The target is a DUF2087 domain-containing protein from Schistocephalus solidus.

Target sequence: MPWVARAALKSRRQHAGKSVVDFQRHLRVLAWQAYPNESLTELEVRILEKFVDGISRPEIRRQFLRDFPSSRKVALDIARREEAIYTACPLVQVSFPSSFGCH

Starting nanobody, numbered sequentially along the chain: DVQLQASGGGSVQAGGSLRLSCVASQNIDSFEIMGWYRQVPGSQRERVALIHDDKTNYAGSVEGRFTISRDNAKNSIYLQMNNLKPEDSAVYYCRALDDGDYWGQGTQVTVSS

The predicted pose of the binder on its target:
Amino acid sequence: MPWVARAALKSRRQHAGKSVVDFQRHLRVLAWQAYPNESLTELEVRILEKFVDGISRPEIRRQFLRDFPSSRKVALDIARREEAIYTACPLVQVSFPSSFGCH
Amino acid sequence: DVQLQASGGGSVQAGGSLRLSCVASQNIDSFEIMGWYRQVPGSQRERVALIHDDKTNYAGSVEGRFTISRDNAKNSIYLQMNNLKPEDSAVYYCRALDDGDYWGQGTQVTVSS
């Protein structure tokens, strides 16, 4: 078993500036490398659990922990919608009170 | 400062049962989510069971065998583990979430075949 990929998967979290799509894609690559003899079904479970644990936004993670997604695809769809809502708020580092729906 | 104390681990034969307890230092009503995770050395921690209000969710590998419960009067959550299998052997950690994210020390469960 490729121990380097297992260590990388264990520590992998969504980095600042990375989309949830890119994050999950990287998790899939690491999972396949870490567990090359597991079935696709087993890998999908690992990817889903790590995606939930490693997602950067706490509010999205809490949503998942309250109502755990049935699949990796469902989790990604939810995370993409939530990410789109948050990216509708400008990433301006200011004290200006001009945002709506940002939190 | 939240303290979570997990206990009830031990050694048991396959097919056996154990009950884990987690006692919190503060009123557990204040936590949105509480639950149990487990970890085998060298692997990531994995979700076992979570409880939020009266709703629960379980990892597929334990559903039907494990039951999470809450006792507000004893400031505790529990994990009843039935029909234990060798693959259930791990350190079990309790977790509590409010604005913060808190973990207990863990309790070892060992299931012999």
């Amino acid at each position: 078993m490729p121990w380097v990929a297992r260590a990388a998967l264990k520590s992998r979290r969504q980095h600042a500036g990375k989309s949830v799509v890119d994050f999950q894609r990287h998790l899939r690559v690491l999972a396949w490398q870490a567990y090359p003899n597991e079935s696709l079904t087993e890998l999908e479970v690992r990817i889903l659990e790590k995606f939930v644990d490693g997602i950067s936004r706490p509010e999205i993670r809490r949503q998942f922990l309250r109502d755990f997604p049935s699949s990796r695809k469902v989790a990604l769809d939810i995370a993409r919608r939530e990410e789109a809502i948050y990216t509708a708020c400008p990433l301006v580092q200011v004290s200006f009170p001009s945002s709506f729906g940002c939190h | 400062d939240v303290q979570l104390q997990a206990s009830g681990g031990g050694s048991v034969q396959a097919g056996g049962s154990l009950r884990l307890s987690c006692v919190a230092s503060q009123n557990i009503d204040s936590f949105e989510i509480m639950g149990w995770y487990r970890q085998v050395p060298g692997s990531q921690r994995e979700r076992v069971a979570l409880i939020h209000d009266d709703k629960t969710n379980y990892a597929g590998s334990v559903e039907g065998r494990f039951t999470i419960s809450r006792d507000n009067a004893k400031n505790s959550i529990y994990l009843q583990m039935n029909n234990l299998k060798p693959e259930d052997s791990a350190v079990y950690y309790c977790r509590a979430l409010d604005d913060g994210d808190y973990w207990g020390q863990g309790t070892q469960v060992t299931v012999s075949s």

All structures and outcomes here are computational predictions, and none has been measured by experiment.

The first candidate, L50V in the nanobody's CDR2, ranks about level with the starting design. Leucine rests against target L65, which the shorter valine only grazes, while binder I33 picks up a contact with target R62. The starting design remains the parent sequence.

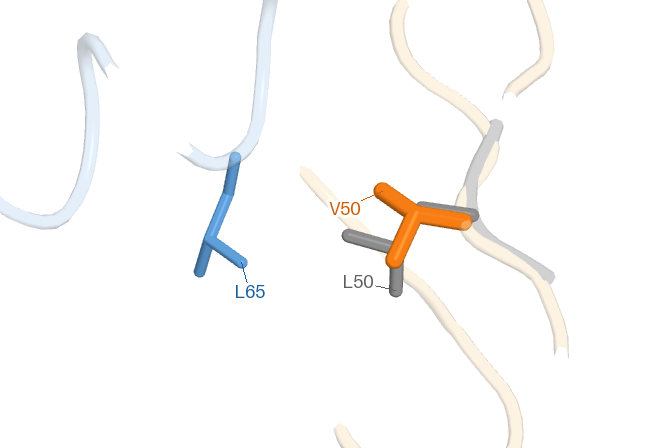
L50V beside target L65, with the old side chain in gray, the new one in orange and the target in blue. The close-ups each come from a single predicted structure, whose polar contacts are dashed; the text follows the consensus of the predictions, so the two can differ.

Combining L97W and G100S in CDR3 brings a large predicted loss. Binder L97 lies against target L65, whereas G100 has no stable partner. The candidate cannot be placed reliably on the target, perhaps because tryptophan crowds the site or serine restricts the loop.

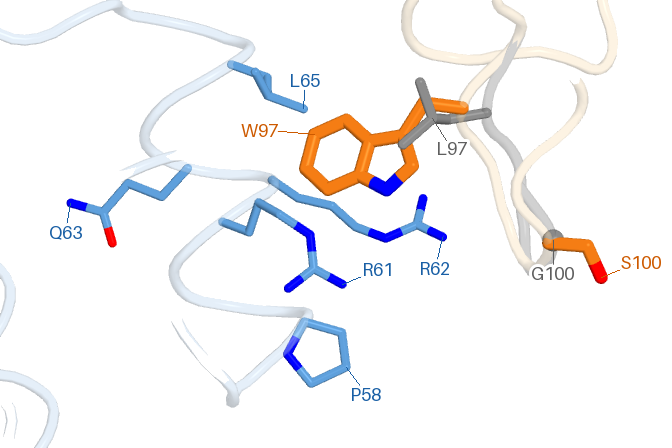
L97W and G100S overlaid on the parent's pose, near target R61, R62 and L65.

L97R with D98E, also in CDR3, is expected to hurt badly. Arginine replaces the leucine touching target L65, and glutamate lengthens an acid that only brushes target R62. No dependable pose emerges, possibly because the new positive charge is unwelcome on an arginine-rich surface.

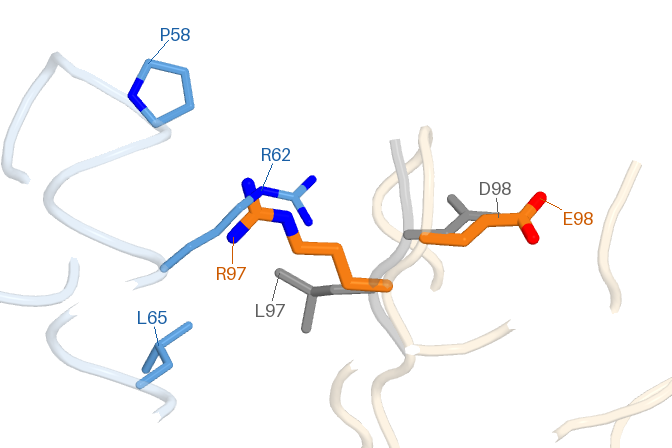
L97R and D98E overlaid on the parent's pose, near target R62 and L65.

The candidate carrying I33W in CDR1 and L97A in CDR3 ranks far worse. Both original side chains meet target L65, and I33 also reaches target R66. Enlarging one while shrinking the other may spoil that fit, and the binding mode becomes uncertain.

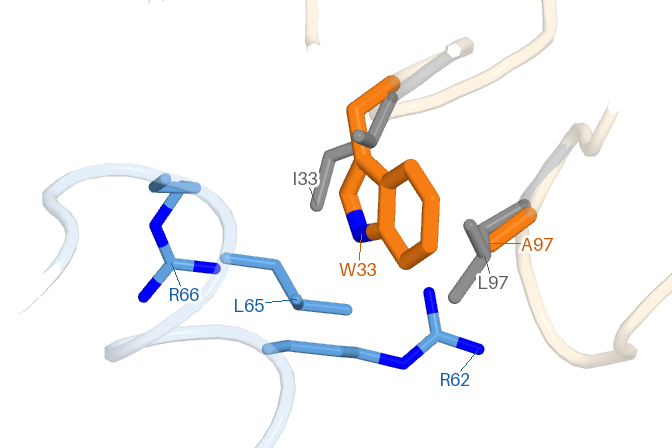
I33W and L97A overlaid on the parent's pose, near target R62, L65 and R66.

With I28V and I33L in CDR1, the nanobody is predicted to bind much more weakly. Binder I28 has no lasting contact, so suspicion falls on position 33, where leucine branches differently from the isoleucine lying against target L65 and R66. An indirect effect of I28V remains possible, and no clear pose is available to inspect.

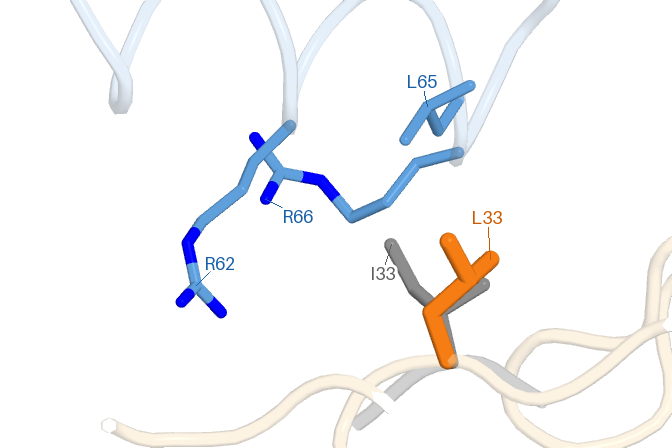
I33L overlaid on the parent's pose, near target R62, L65 and R66.

N57Y in CDR2 plus R95S in CDR3 ranks worse. Binder N57 hydrogen-bonds to the backbone of target L65 and leans on target F68, while binder R95 sits near the like charge of target R61. Any relief from removing that charge may be outweighed by losing the asparagine, though the pose is too uncertain to tell.

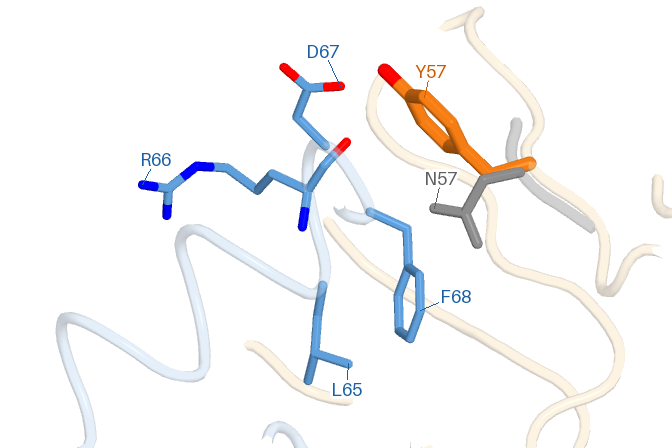
N57Y overlaid on the parent's pose, near target L65, R66 and F68.

Pairing E32D in CDR1 with D98P in CDR3 yields a large predicted gain. The shorter acid keeps its salt bridges to target R62 and R66. Where D98 only skims target R62, P98 hydrogen-bonds to it through the backbone. Binder L97 adds a similar bond, and both L97 and I33 now nestle against that arginine. Proline may hold the loop in a suitable shape, and aspartate may draw CDR1 closer, but their contributions cannot be separated. This candidate becomes the parent sequence.

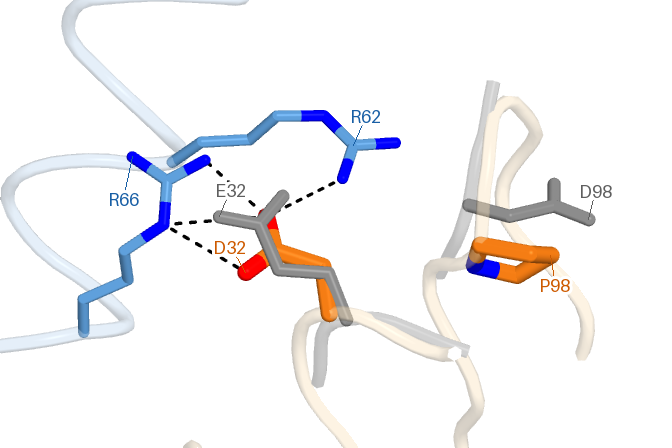
E32D and D98P with target R62 and R66.

L50F in CDR2 together with G100A in CDR3 is expected to hurt severely. Binder L50 touches target L65, and the backbone of G100 now hydrogen-bonds to target R62. A ring may overfill the first site, or alanine may disfavor the loop shape at the second, and the complex is left unresolved.

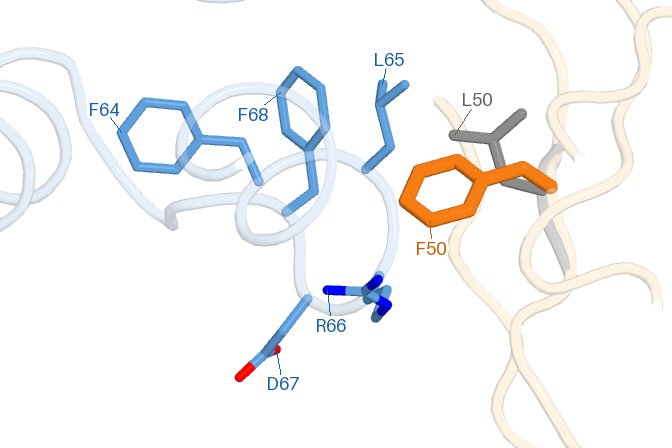
L50F overlaid on the parent's pose, near target F64, L65 and F68.

A steep predicted loss follows D32F in CDR1 with L97H in CDR3. Phenylalanine cannot keep the salt bridges to target R62 and R66, and histidine puts a polar ring where leucine fits against target R62 and L65. Either could explain the lack of a credible pose.

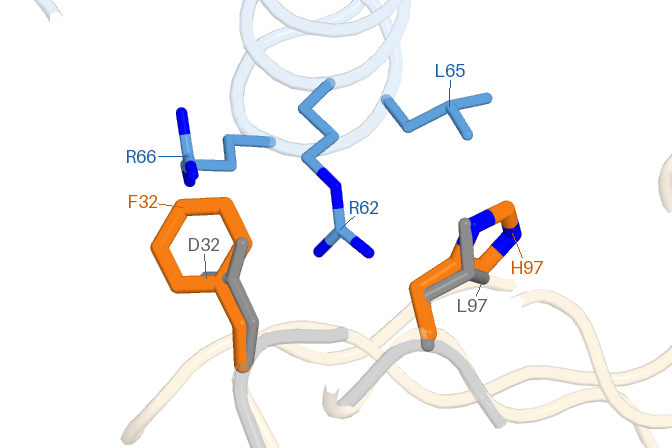
D32F and L97H overlaid on the parent's pose, near target R62, L65 and R66.

With the single CDR2 swap T56A, the nanobody is predicted to bind more tightly. Neither threonine nor alanine touches the target consistently, although binder D32 now also rests against target R66. The contacts offer no direct explanation. T56A joins the parent sequence.

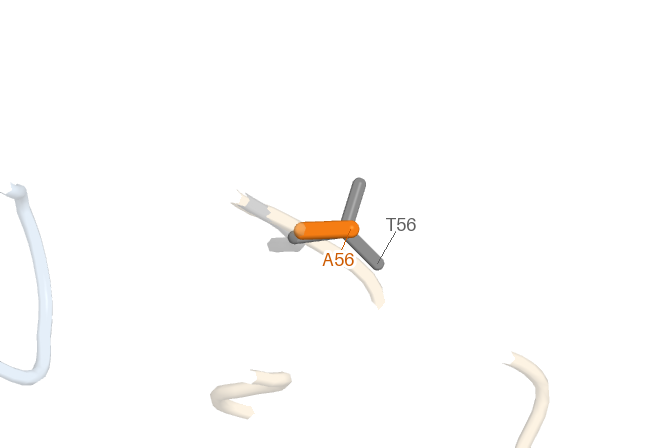
T56A, with no target residue close enough to be drawn.

On its own, L50Y in CDR2 ranks far worse. Tyrosine replaces the leucine beside target L65, and no trustworthy pose remains. Since valine is tolerated here and the phenylalanine candidate also fares badly, the space probably suits a compact aliphatic side chain better than a ring.

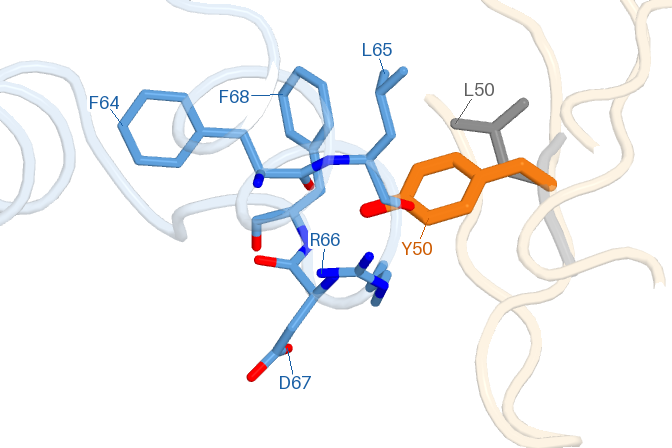
L50Y overlaid on the parent's pose, near target F64, L65 and F68.

I33V in CDR1 leaves predicted binding essentially unchanged. Valine keeps isoleucine's contacts with target L65 and R66 but loses target R62, while binder L97 regains a contact with target L65 that had lapsed in the parent. Both residues branch at the beta carbon, which may be the shape this position needs. The parent sequence keeps I33.

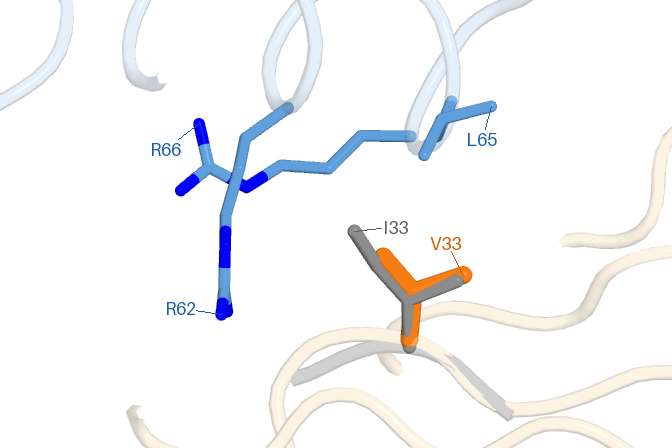
I33V with target R62, L65 and R66.

The candidate with N57M in CDR2 and L97F in CDR3 is predicted to bind far more weakly. Methionine lacks the amide with which asparagine can bond to the backbone of target L65, and phenylalanine adds bulk where leucine meets target R62. The pose becomes unreliable, so extra hydrophobic surface is apparently not enough.

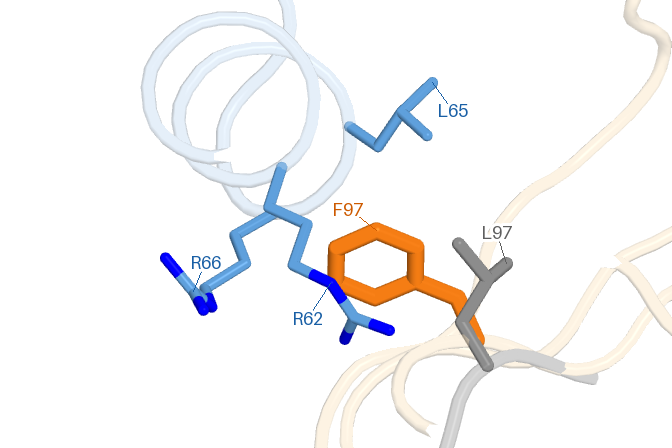
L97F overlaid on the parent's pose, near target R62, L65 and R66.

Making I33A in CDR1 and P98D in CDR3 is expected to hurt greatly. Alanine removes most of a side chain touching target R62, L65 and R66, and aspartate undoes the proline whose backbone bonds to target R62. Lost packing, a looser loop or both could account for the ill-defined complex.

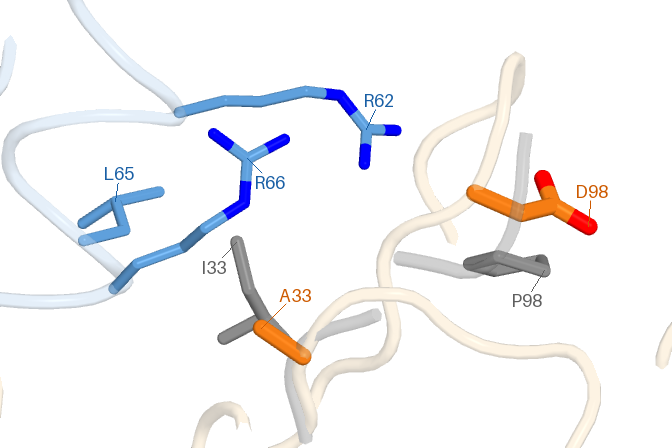
I33A and P98D overlaid on the parent's pose, near target R62, L65 and R66.

The combination of L50Q in CDR2 and R95H in CDR3 ranks much worse. Histidine should ease the repulsion from target R61, but glutamine brings a polar group to a hydrophobic contact with target L65. That mismatch is a plausible cause, though there is no firm pose to confirm it.

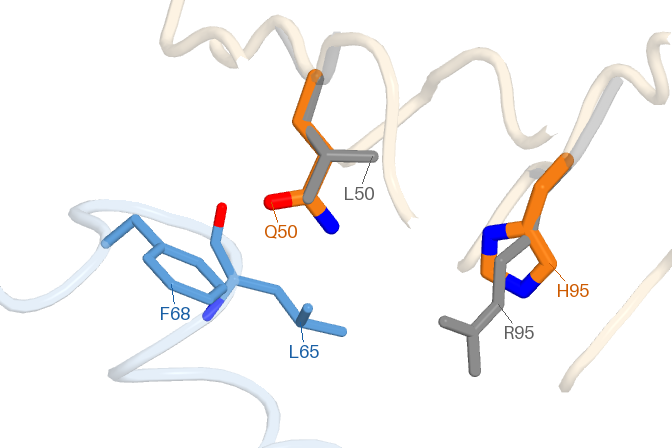
L50Q and R95H overlaid on the parent's pose, near target L65 and F68.

For N57Y in CDR2 with D99F in CDR3, the predicted loss is large. The swaps replace the asparagine bonded to target L65 and an aspartate whose backbone bonds to target R62, leaving no convincing pose. Every candidate lacking N57 ranks worse, although each also carries another swap.

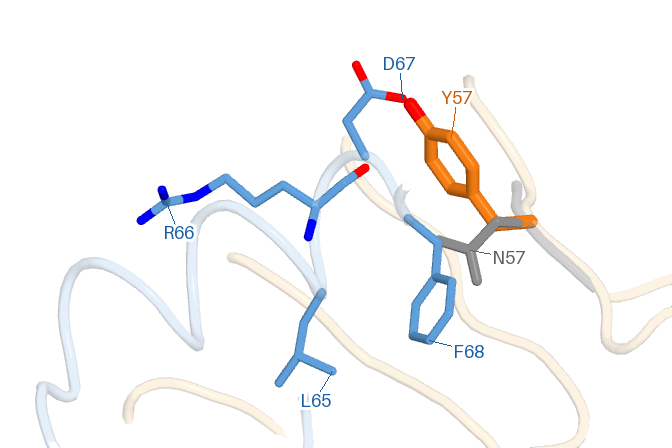
N57Y overlaid on the parent's pose, near target L65, R66 and F68.

Given D32F in CDR1 alongside G100W in CDR3, the nanobody is predicted to bind much more weakly. The acid pairing with target R62 and R66 disappears, and the largest side chain replaces a glycine whose backbone bonds to target R62. The binder finds no settled position, which suggests that aromatic rings are poor substitutes for these polar interactions.

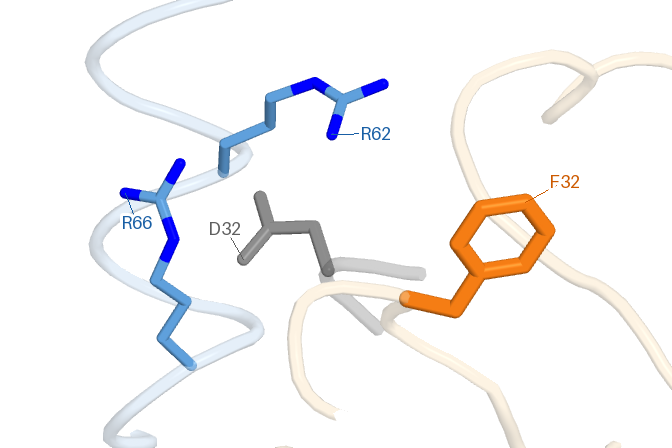
D32F overlaid on the parent's pose, near target R62 and R66.

R95L and L97D, both in CDR3, together rank far worse. Leucine removes the positive charge near target R61, while aspartate replaces the hydrophobic side chain lying along target R62. With no reliable pose, one can only infer that an acid at position 97 fails to make up for the leucine, even beside an arginine.

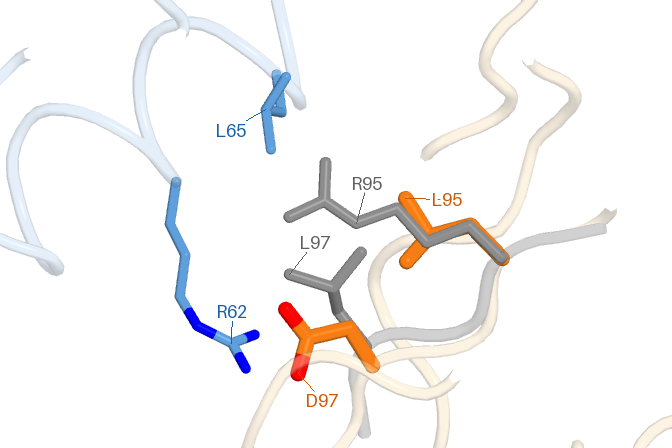
R95L and L97D overlaid on the parent's pose, near target R62 and L65.

D54G in CDR2 with R95F in CDR3 is expected to help. Position 54 has no persistent target contact before or after. At position 95, an arginine close to target R61 gives way to a ring resting on target L65, and binder D101 forms a salt bridge with target R61. Binder D32 shifts its packing from target R66 to R62, and the backbones of binder D99 and G100 lose their bonds to target R62.

Trading repulsion for hydrophobic contact is a likely reason for the predicted gain, though D54G may contribute. The other candidates lacking R95 all rank worse, but each also alters L50, N57 or L97, so they cannot show what removing the charge does alone. Both swaps are kept.

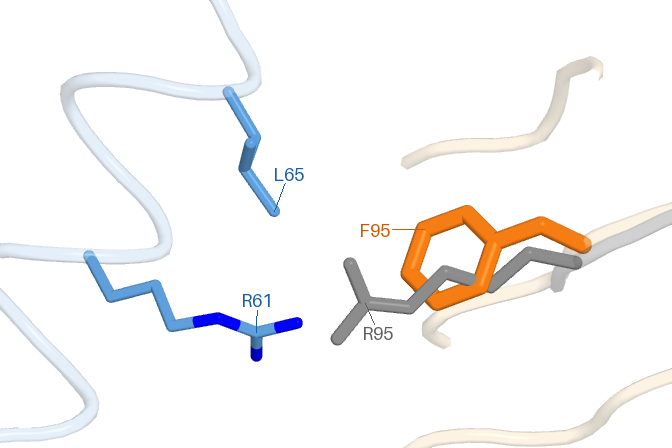
R95F with target R61 and L65.

This candidate is the best overall. It carries E32D, D54G, T56A, R95F and D98P, has a confidently modeled interface, and is predicted to bind far more tightly than the starting design.

Final sequence: DVQLQASGGGSVQAGGSLRLSCVASQNIDSFDIMGWYRQVPGSQRERVALIHDGKANYAGSVEGRFTISRDNAKNSIYLQMNNLKPEDSAVYYCFALPDGDYWGQGTQVTVSS

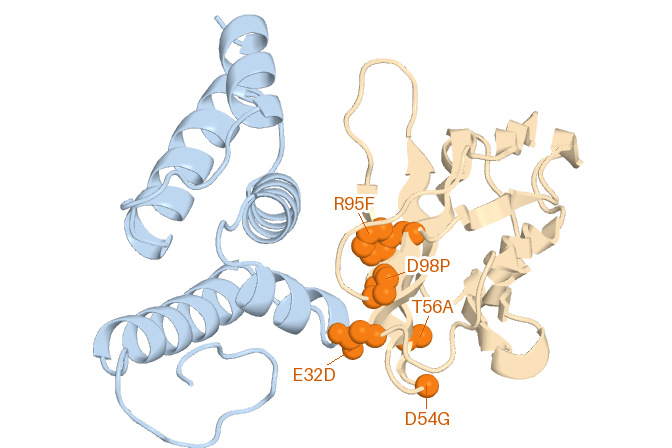
The whole final complex, with the target in pale blue, the binder in pale orange and side chains that differ from the start as orange spheres.

The predictions favor a binder that surrounds target L65 with well-fitted hydrophobic side chains: isoleucine or valine at position 33, leucine or valine at 50, and phenylalanine at 95. The neighboring target arginines suit negative charges and backbone hydrogen bonds. Binder D32 pairs with target R62 and R66, binder D101 pairs with target R61, and the backbones of binder L97 and P98 hold target R62. The favored design also retains N57 against target L65 and F68, and H52 against target R66. In the binder's framework, R47 meets target E49 and F68, and Q44 touches target K50, though H52, R47 and Q44 are never varied.

The clearest thing to avoid is tyrosine at binder position 50. On the weaker evidence of paired swaps, the predictions also discourage losing the acid at 32, replacing N57 or L97, moving away from a beta-branched residue at 33, enlarging G100 and keeping a positive charge near target R61.